The target was gamma-glutamylcyclotransferase from Herbaspirillum.

Target sequence: MDNSSNRLVPIFFYGLHMDAESLQQKGVAIRQPRLATILHHRVVVREKAMLLREKDALAYGMLYHLTHAEIDILYKHQSGYRAEAFPVNDGEHEICAISMVHIEPPLDSPIDYDYVSRLRAVLERLGFPVDHLPAQLA

Starting minibinder: MKRGNFEVKIGKEDDFAVLNFTDEDGNIYAVQARDGEFDLDNLVQFTPEEISEEDLEEIVEILEELAEEGLF

Co-folded model of the target and the binder:
Amino acid sequence: MDNSSNRLVPIFFYGLHMDAESLQQKGVAIRQPRLATILHHRVVVREKAMLLREKDALAYGMLYHLTHAEIDILYKHQSGYRAEAFPVNDGEHEICAISMVHIEPPLDSPIDYDYVSRLRAVLERLGFPVDHLPAQLA
Amino acid sequence: MKRGNFEVKIGKEDDFAVLNFTDEDGNIYAVQARDGEFDLDNLVQFTPEEISEEDLEEIVEILEELAEEGLF
């Protein structure tokens, strides 16, 4: 069994990294991504997306498979995140996958409308609901 | 909860569970289980290095204890 630097980790993304082009631009290989959800969670978006526990809610995202080196590229300089494993539905089955979540979710952060606009475009392209996003300013 | 060298967190939905084993360095080893039967063939390793045999053996012992306690 090859347990080298090529070992793949299933990762659930709920922010801008759901977009395959964004990942490719950062040097991540794209390995059959799947639409995915986490039950009893909700994505709340203000300055950034936050994955929060909420009974009976559904968090929409994308399931990717990355090497640890690729995950480091994305998160090496990001403070305030921790890894956690979740039961993730990949459209057919429940599987175990990692997601990077806020250690201290910034619930009072200001809304970053540029971030919201970019995330809305990604969600719409993927066919996800956008009801959870803050309203855009007229 | 603490078990051995790990902080353990269990996420369970119906018959499916995900057990997070976090070591002191922040590495995560996650094990899925269905109907109380854990599945090591699908071990998820969030760590720069492959799990050691010693850590894997300890995780298996903990999984067996938690299963007997009915926690997953």

The structures here were predicted and the binding changes were computed from them, so nothing was measured.

The first step was V18N, at a valine in the binder's third strand that nestled against target residues Ala85, Phe86, Pro87 and Cys96. The variant was predicted to bind far worse than the starting design. Asparagine kept only the Cys96 contact, probably because a polar amide suited this greasy patch poorly.

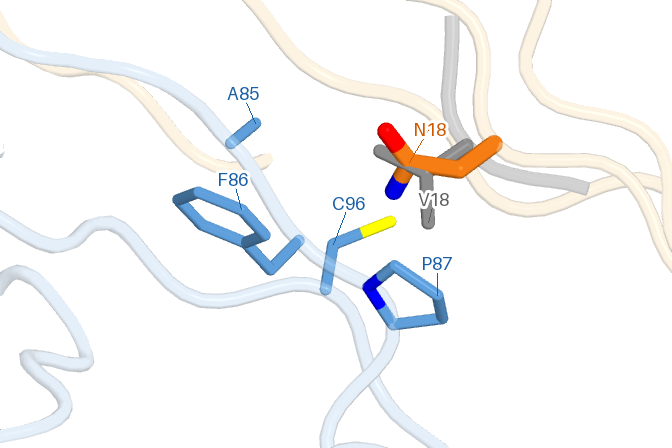
V18N, with the old side chain in gray, the new one in orange, and target residues Ala85, Phe86, Pro87 and Cys96 in blue. The close-ups each come from a single predicted structure, whose polar contacts are dashed; the discussion ignores those that don't recur across predictions.

A30Q enlarged a fourth-strand alanine that just brushed the target's Ala85 and Cys96. It ranked far worse. The variant could not be placed reliably on the target, so crowding by the longer glutamine is only a guess.

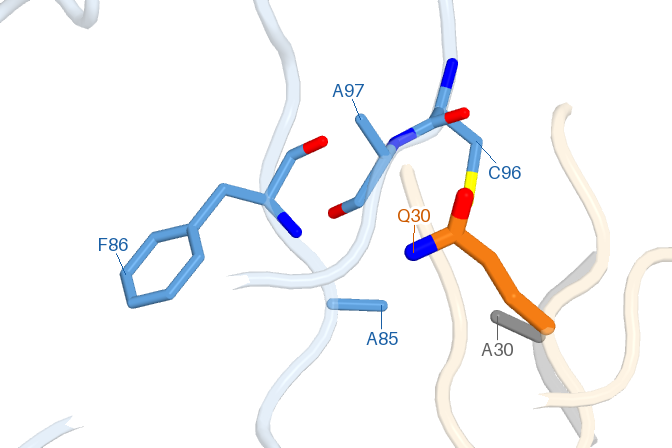
A30Q, overlaid on the earlier design's pose near target Ala85 and Cys96.

Next came F16L, at a third-strand phenylalanine lying against the target's Pro87, Glu94 and Ile95. The substitution was predicted to diminish binding. Leucine still met Pro87 and Glu94 but missed Ile95, suggesting that the ring's reach mattered.

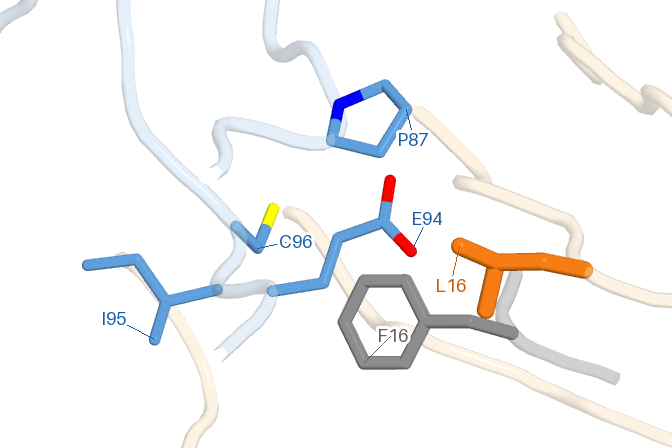
F16L beside target Pro87, Glu94 and Ile95.

N20Y replaced a third-strand asparagine that touched the target's Ala85 and hydrogen-bonded to its backbone. By the score, the result was far inferior. Tyrosine leaned on target Glu84 and Ala85 without that bond, and the salt bridge from binder Lys9 to Glu84 vanished. The bulky ring may have disrupted both polar links.

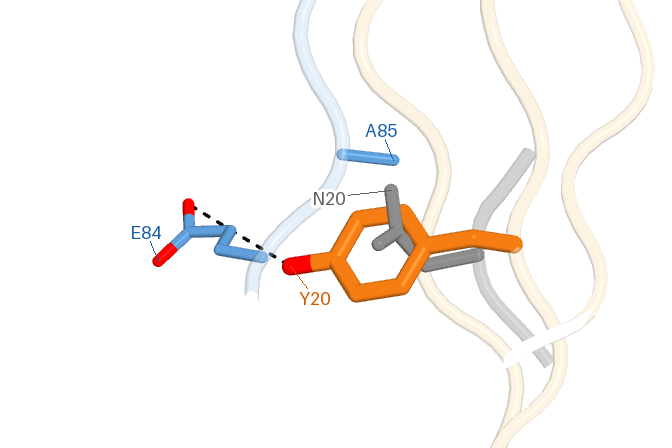
N20Y with target Glu84 and Ala85.

F16N exchanged the ring that covered target Pro87, Glu94 and Ile95 for a small amide. It ranked worse. Asparagine only grazed Glu94, and new contacts from binder Gln32 apparently could not replace the lost nonpolar surface.

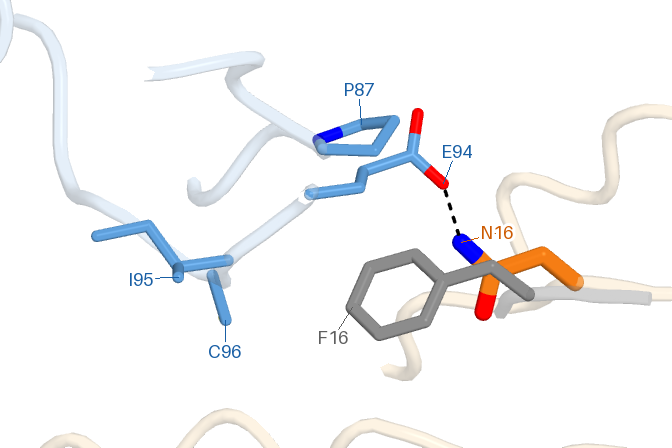
F16N near target Pro87, Glu94 and Ile95.

V18A trimmed the valine resting on target Ala85, Phe86, Pro87 and Cys96. This design was predicted to bind worse. Alanine reached only Pro87 and Cys96, and binder Asn20 lost its hydrogen bond to Ala85. A methyl group was likely too small to fill the space.

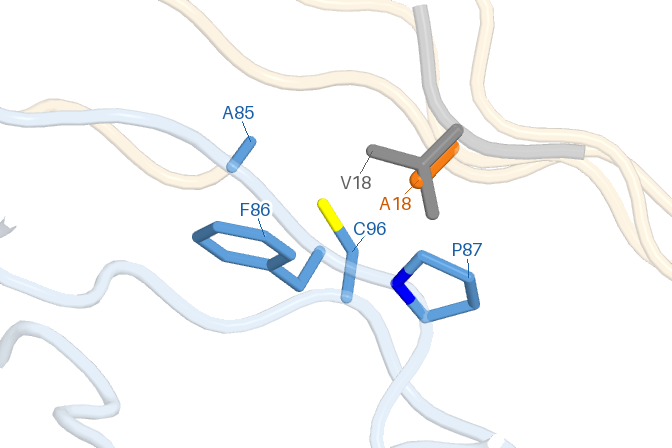
V18A against target Ala85, Phe86, Pro87 and Cys96.

In the second strand, E13F replaced a glutamate that touched target Leu39 and hydrogen-bonded to His40. The variant was inferior by the score. Phenylalanine settled against target His40 and Pro87, seemingly a poor trade for the hydrogen bond and the Leu39 contact.

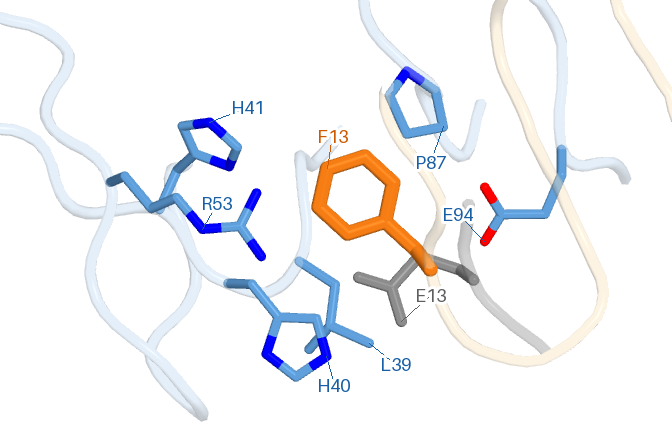
E13F among target Leu39, His40 and Pro87.

V44W put a large ring where a fifth-strand valine met the target's Pro10, Cys96 and Ile98. It was predicted to diminish binding. Tryptophan gained target Arg7 and Val9 but lost Ile98, while binder Phe46 parted from target His68. The extra bulk probably disturbed the strand's fit.

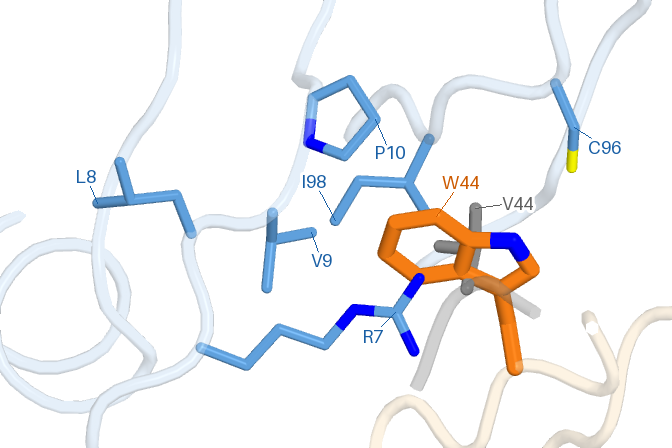
V44W with target Arg7, Val9, Pro10, Cys96 and Ile98.

Q45D changed the neighboring glutamine, which lay along target Arg7 and held it through a backbone hydrogen bond. The design ranked far worse. Aspartate formed a salt bridge with Arg7 instead, and binder Phe46 and Pro48 lost touch with target His68. Pairing the charges seemed to cost more in fit than it returned.

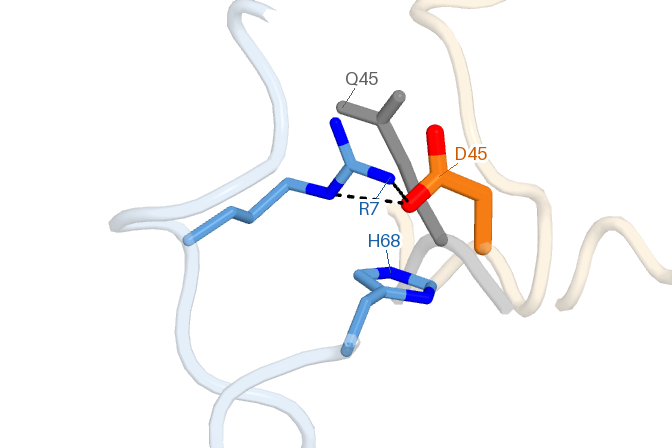
Q45D near target Arg7 and His68.

V44T swapped a methyl for a hydroxyl on the valine facing target Pro10, Cys96 and Ile98. The variant was predicted to bind worse. Threonine kept those contacts, though binder Thr47 lost its backbone hydrogen bond to target His68. Placing a hydroxyl among nonpolar groups likely carried a penalty.

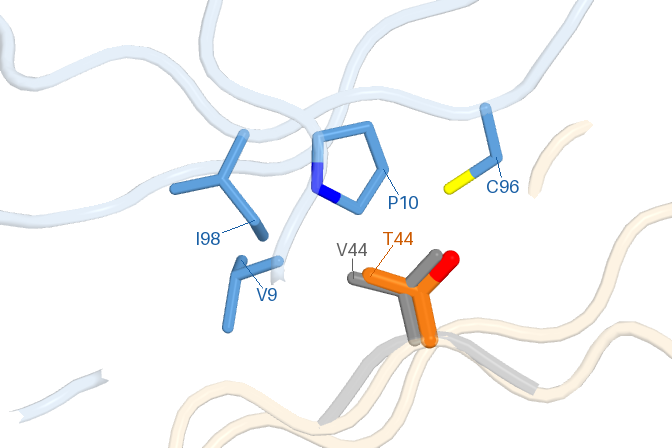
V44T facing target Pro10, Cys96 and Ile98.

Q45G removed the side chain that ran alongside target Arg7. This was predicted to diminish binding sharply. Glycine merely skimmed target Asn3 and His68, and the backbone hydrogen bonds from binder positions 45 and 47 disappeared. Lost packing and added flexibility may have loosened the whole segment.

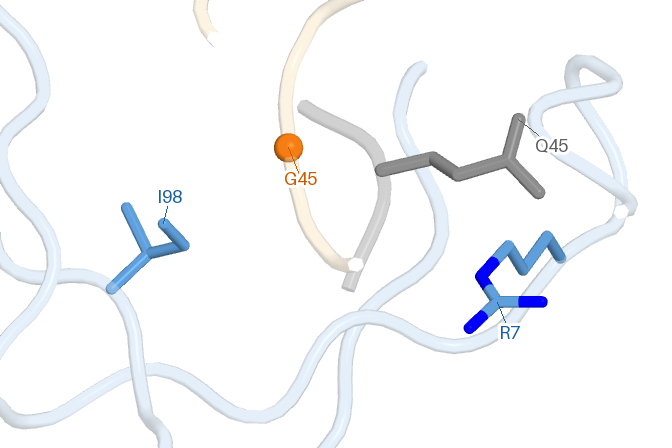
Q45G with target Arg7 and Ile98.

R34P replaced a fourth-strand arginine that had only a glancing contact with target Glu94. It ranked about the same, leaving the starting design as the running best. Proline made no lasting contact with the target, and there was probably little here to lose.

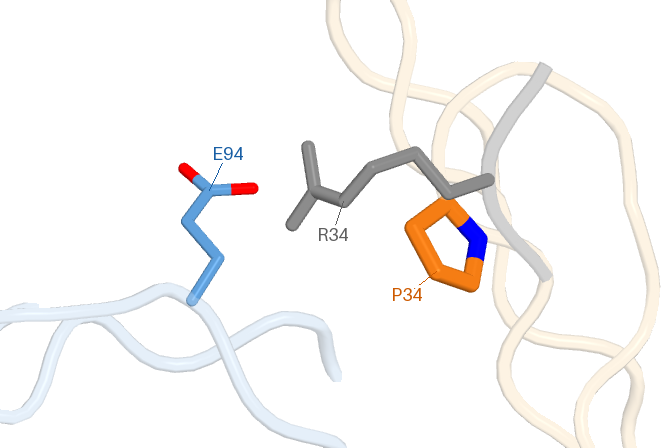
R34P near target Glu94.

F16K put a positive charge in place of the ring spanning target Pro87, Glu94 and Ile95. By the score, it was inferior. Lysine formed a salt bridge with Glu94 but gave up the ring's packing, and binder Val18 lost target Phe86 and Cys96. Broad nonpolar coverage again appeared more valuable.

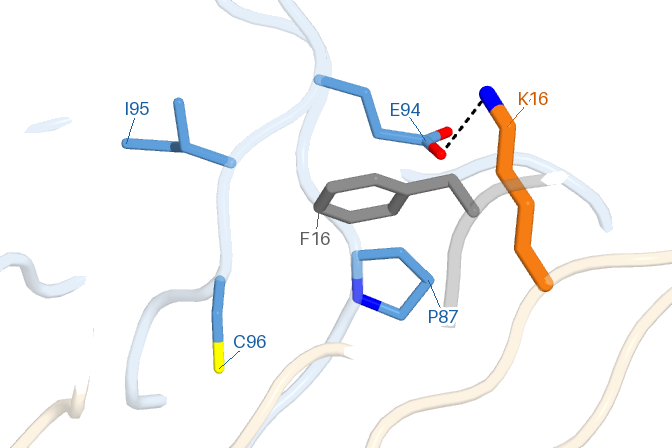
F16K beside target Pro87, Glu94 and Ile95.

N20L substituted a similarly sized nonpolar residue for the asparagine bonded to the backbone of target Ala85. It ranked worse. Leucine still touched Ala85, but its side chain could not form a hydrogen bond, a likely source of the loss.

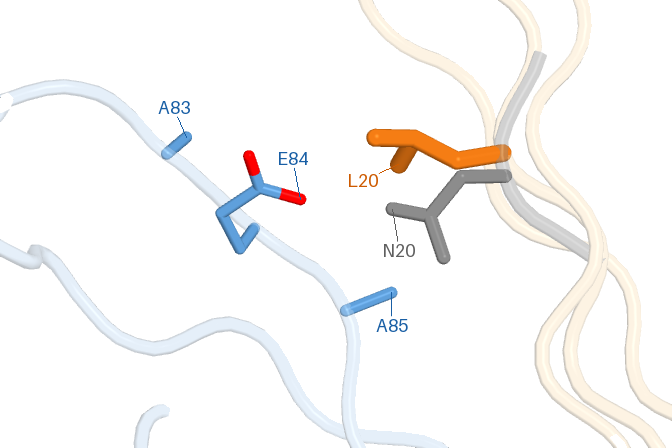
N20L along target Ala83, Glu84 and Ala85.

T47A shortened a loop threonine whose backbone hydrogen-bonded to target Arg7 and His68. The design was predicted to bind better and became the running best. Alanine made the same bonds, so the contacts did not explain the gain.

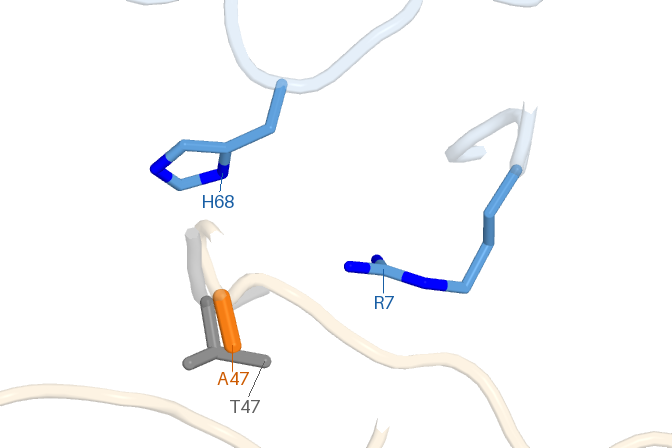
T47A with target Arg7 and His68.

With T47A in place, G11K added a long side chain at a second-strand glycine that had no consistent contact with the target. It was predicted to boost binding and was kept. Lysine stretched across target Glu84, Phe86 and Pro87, forming a salt bridge with Glu84 and a hydrogen bond to the Ala85 backbone. These additions apparently outweighed the loss of binder Asn20's bond to Ala85.

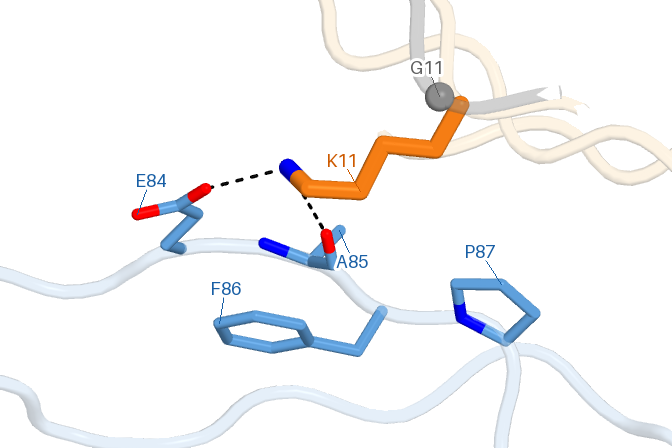
G11K beside target Glu84, Ala85, Phe86 and Pro87.

V18P altered the valine seated on target Ala85, Phe86, Pro87 and Cys96. It ranked far worse than the running best, which now carried T47A and G11K. Proline lost Ala85, and binder Glu13 and Gln32 lost hydrogen bonds to the target. Lacking a backbone NH, proline may have distorted the binder's sheet.

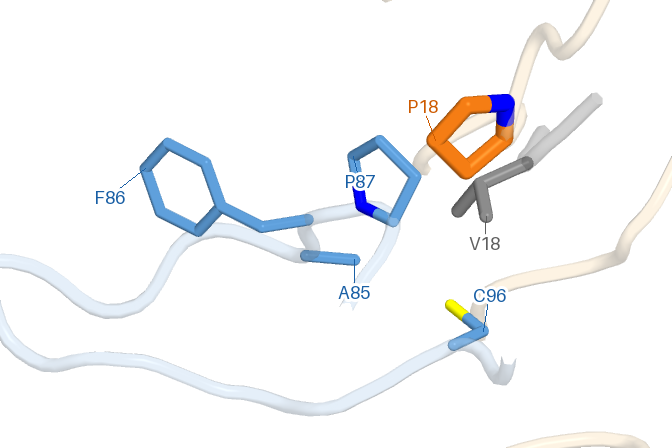
V18P against target Ala85, Phe86, Pro87 and Cys96.

Q45D was then tried in this newer background, where the glutamine still lay against target Arg7 and bonded to it through its backbone. The variant was inferior by the score. A salt bridge again replaced those interactions, while binder Phe46, Ala47 and Pro48 all lost their hold on target His68, suggesting the same unfavorable trade.

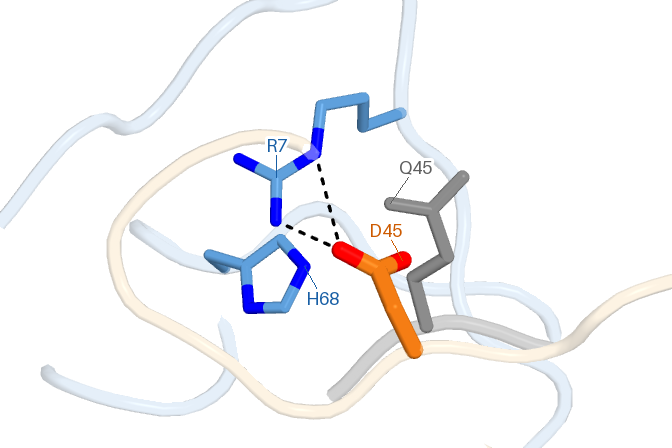
Q45D shown with target Arg7 and His68.

Q45I placed a branched, nonpolar side chain at that same glutamine alongside target Arg7. It ranked better and was carried forward. Isoleucine preserved the Arg7 contact and backbone bond while also reaching target Met1 and Asn3. Binder Asn20 regained its bond to target Ala85, though binder Glu50 lost its salt bridge with Arg7. Wider packing and isoleucine's preference for strands may both have helped.

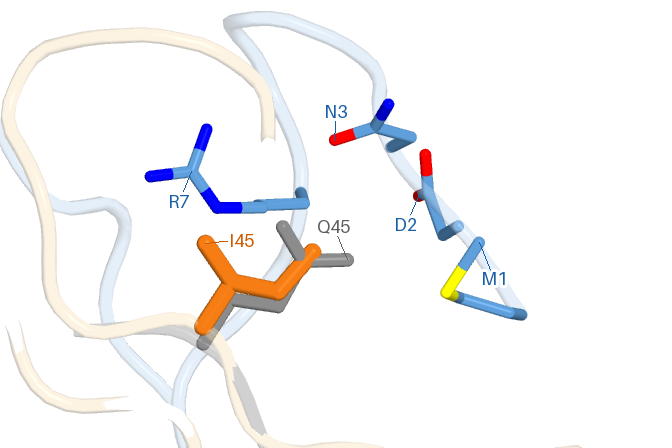
Q45I among target Met1, Asn3 and Arg7.

The best design overall combined G11K, Q45I and T47A, and was predicted to bind far better than the start.

Final minibinder: MKRGNFEVKIKKEDDFAVLNFTDEDGNIYAVQARDGEFDLDNLVIFAPEEISEEDLEEIVEILEELAEEGLF

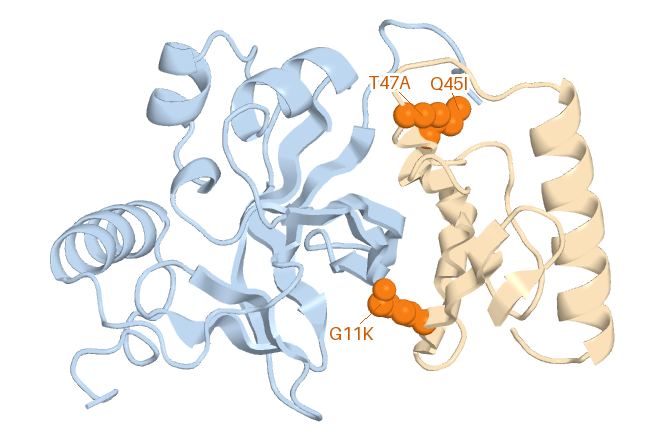
The final complex, with the target in pale blue, the binder in pale orange and the substituted side chains as orange spheres.

Against this target, the predictions favored a sheet of closely fitted nonpolar side chains. That meant an aromatic ring at binder position 16 over target Pro87 and Ile95, valine at 18 against the target's Ala85 to Pro87 stretch, and valine at 44 against target Pro10, Cys96 and Ile98. Isoleucine did best at binder position 45 and alanine beat threonine at 47, both keeping their backbone bonds to target Arg7. Binder Phe46 also made broad contact around target His68, Ile71 and Met100, but was never varied.

Polar side chains were favored where they had specific partners: binder Lys11 with target Glu84, binder Glu13 with target His40, and binder Asn20 with the backbone of target Ala85. The predictions argued against extra bulk at binder positions 20, 30 and 44, polar groups at 16, 18 and 44, alanine or proline at 18, and glycine or aspartate at 45. A new salt bridge was favored when it came with added packing, and disfavored when it displaced packing already there.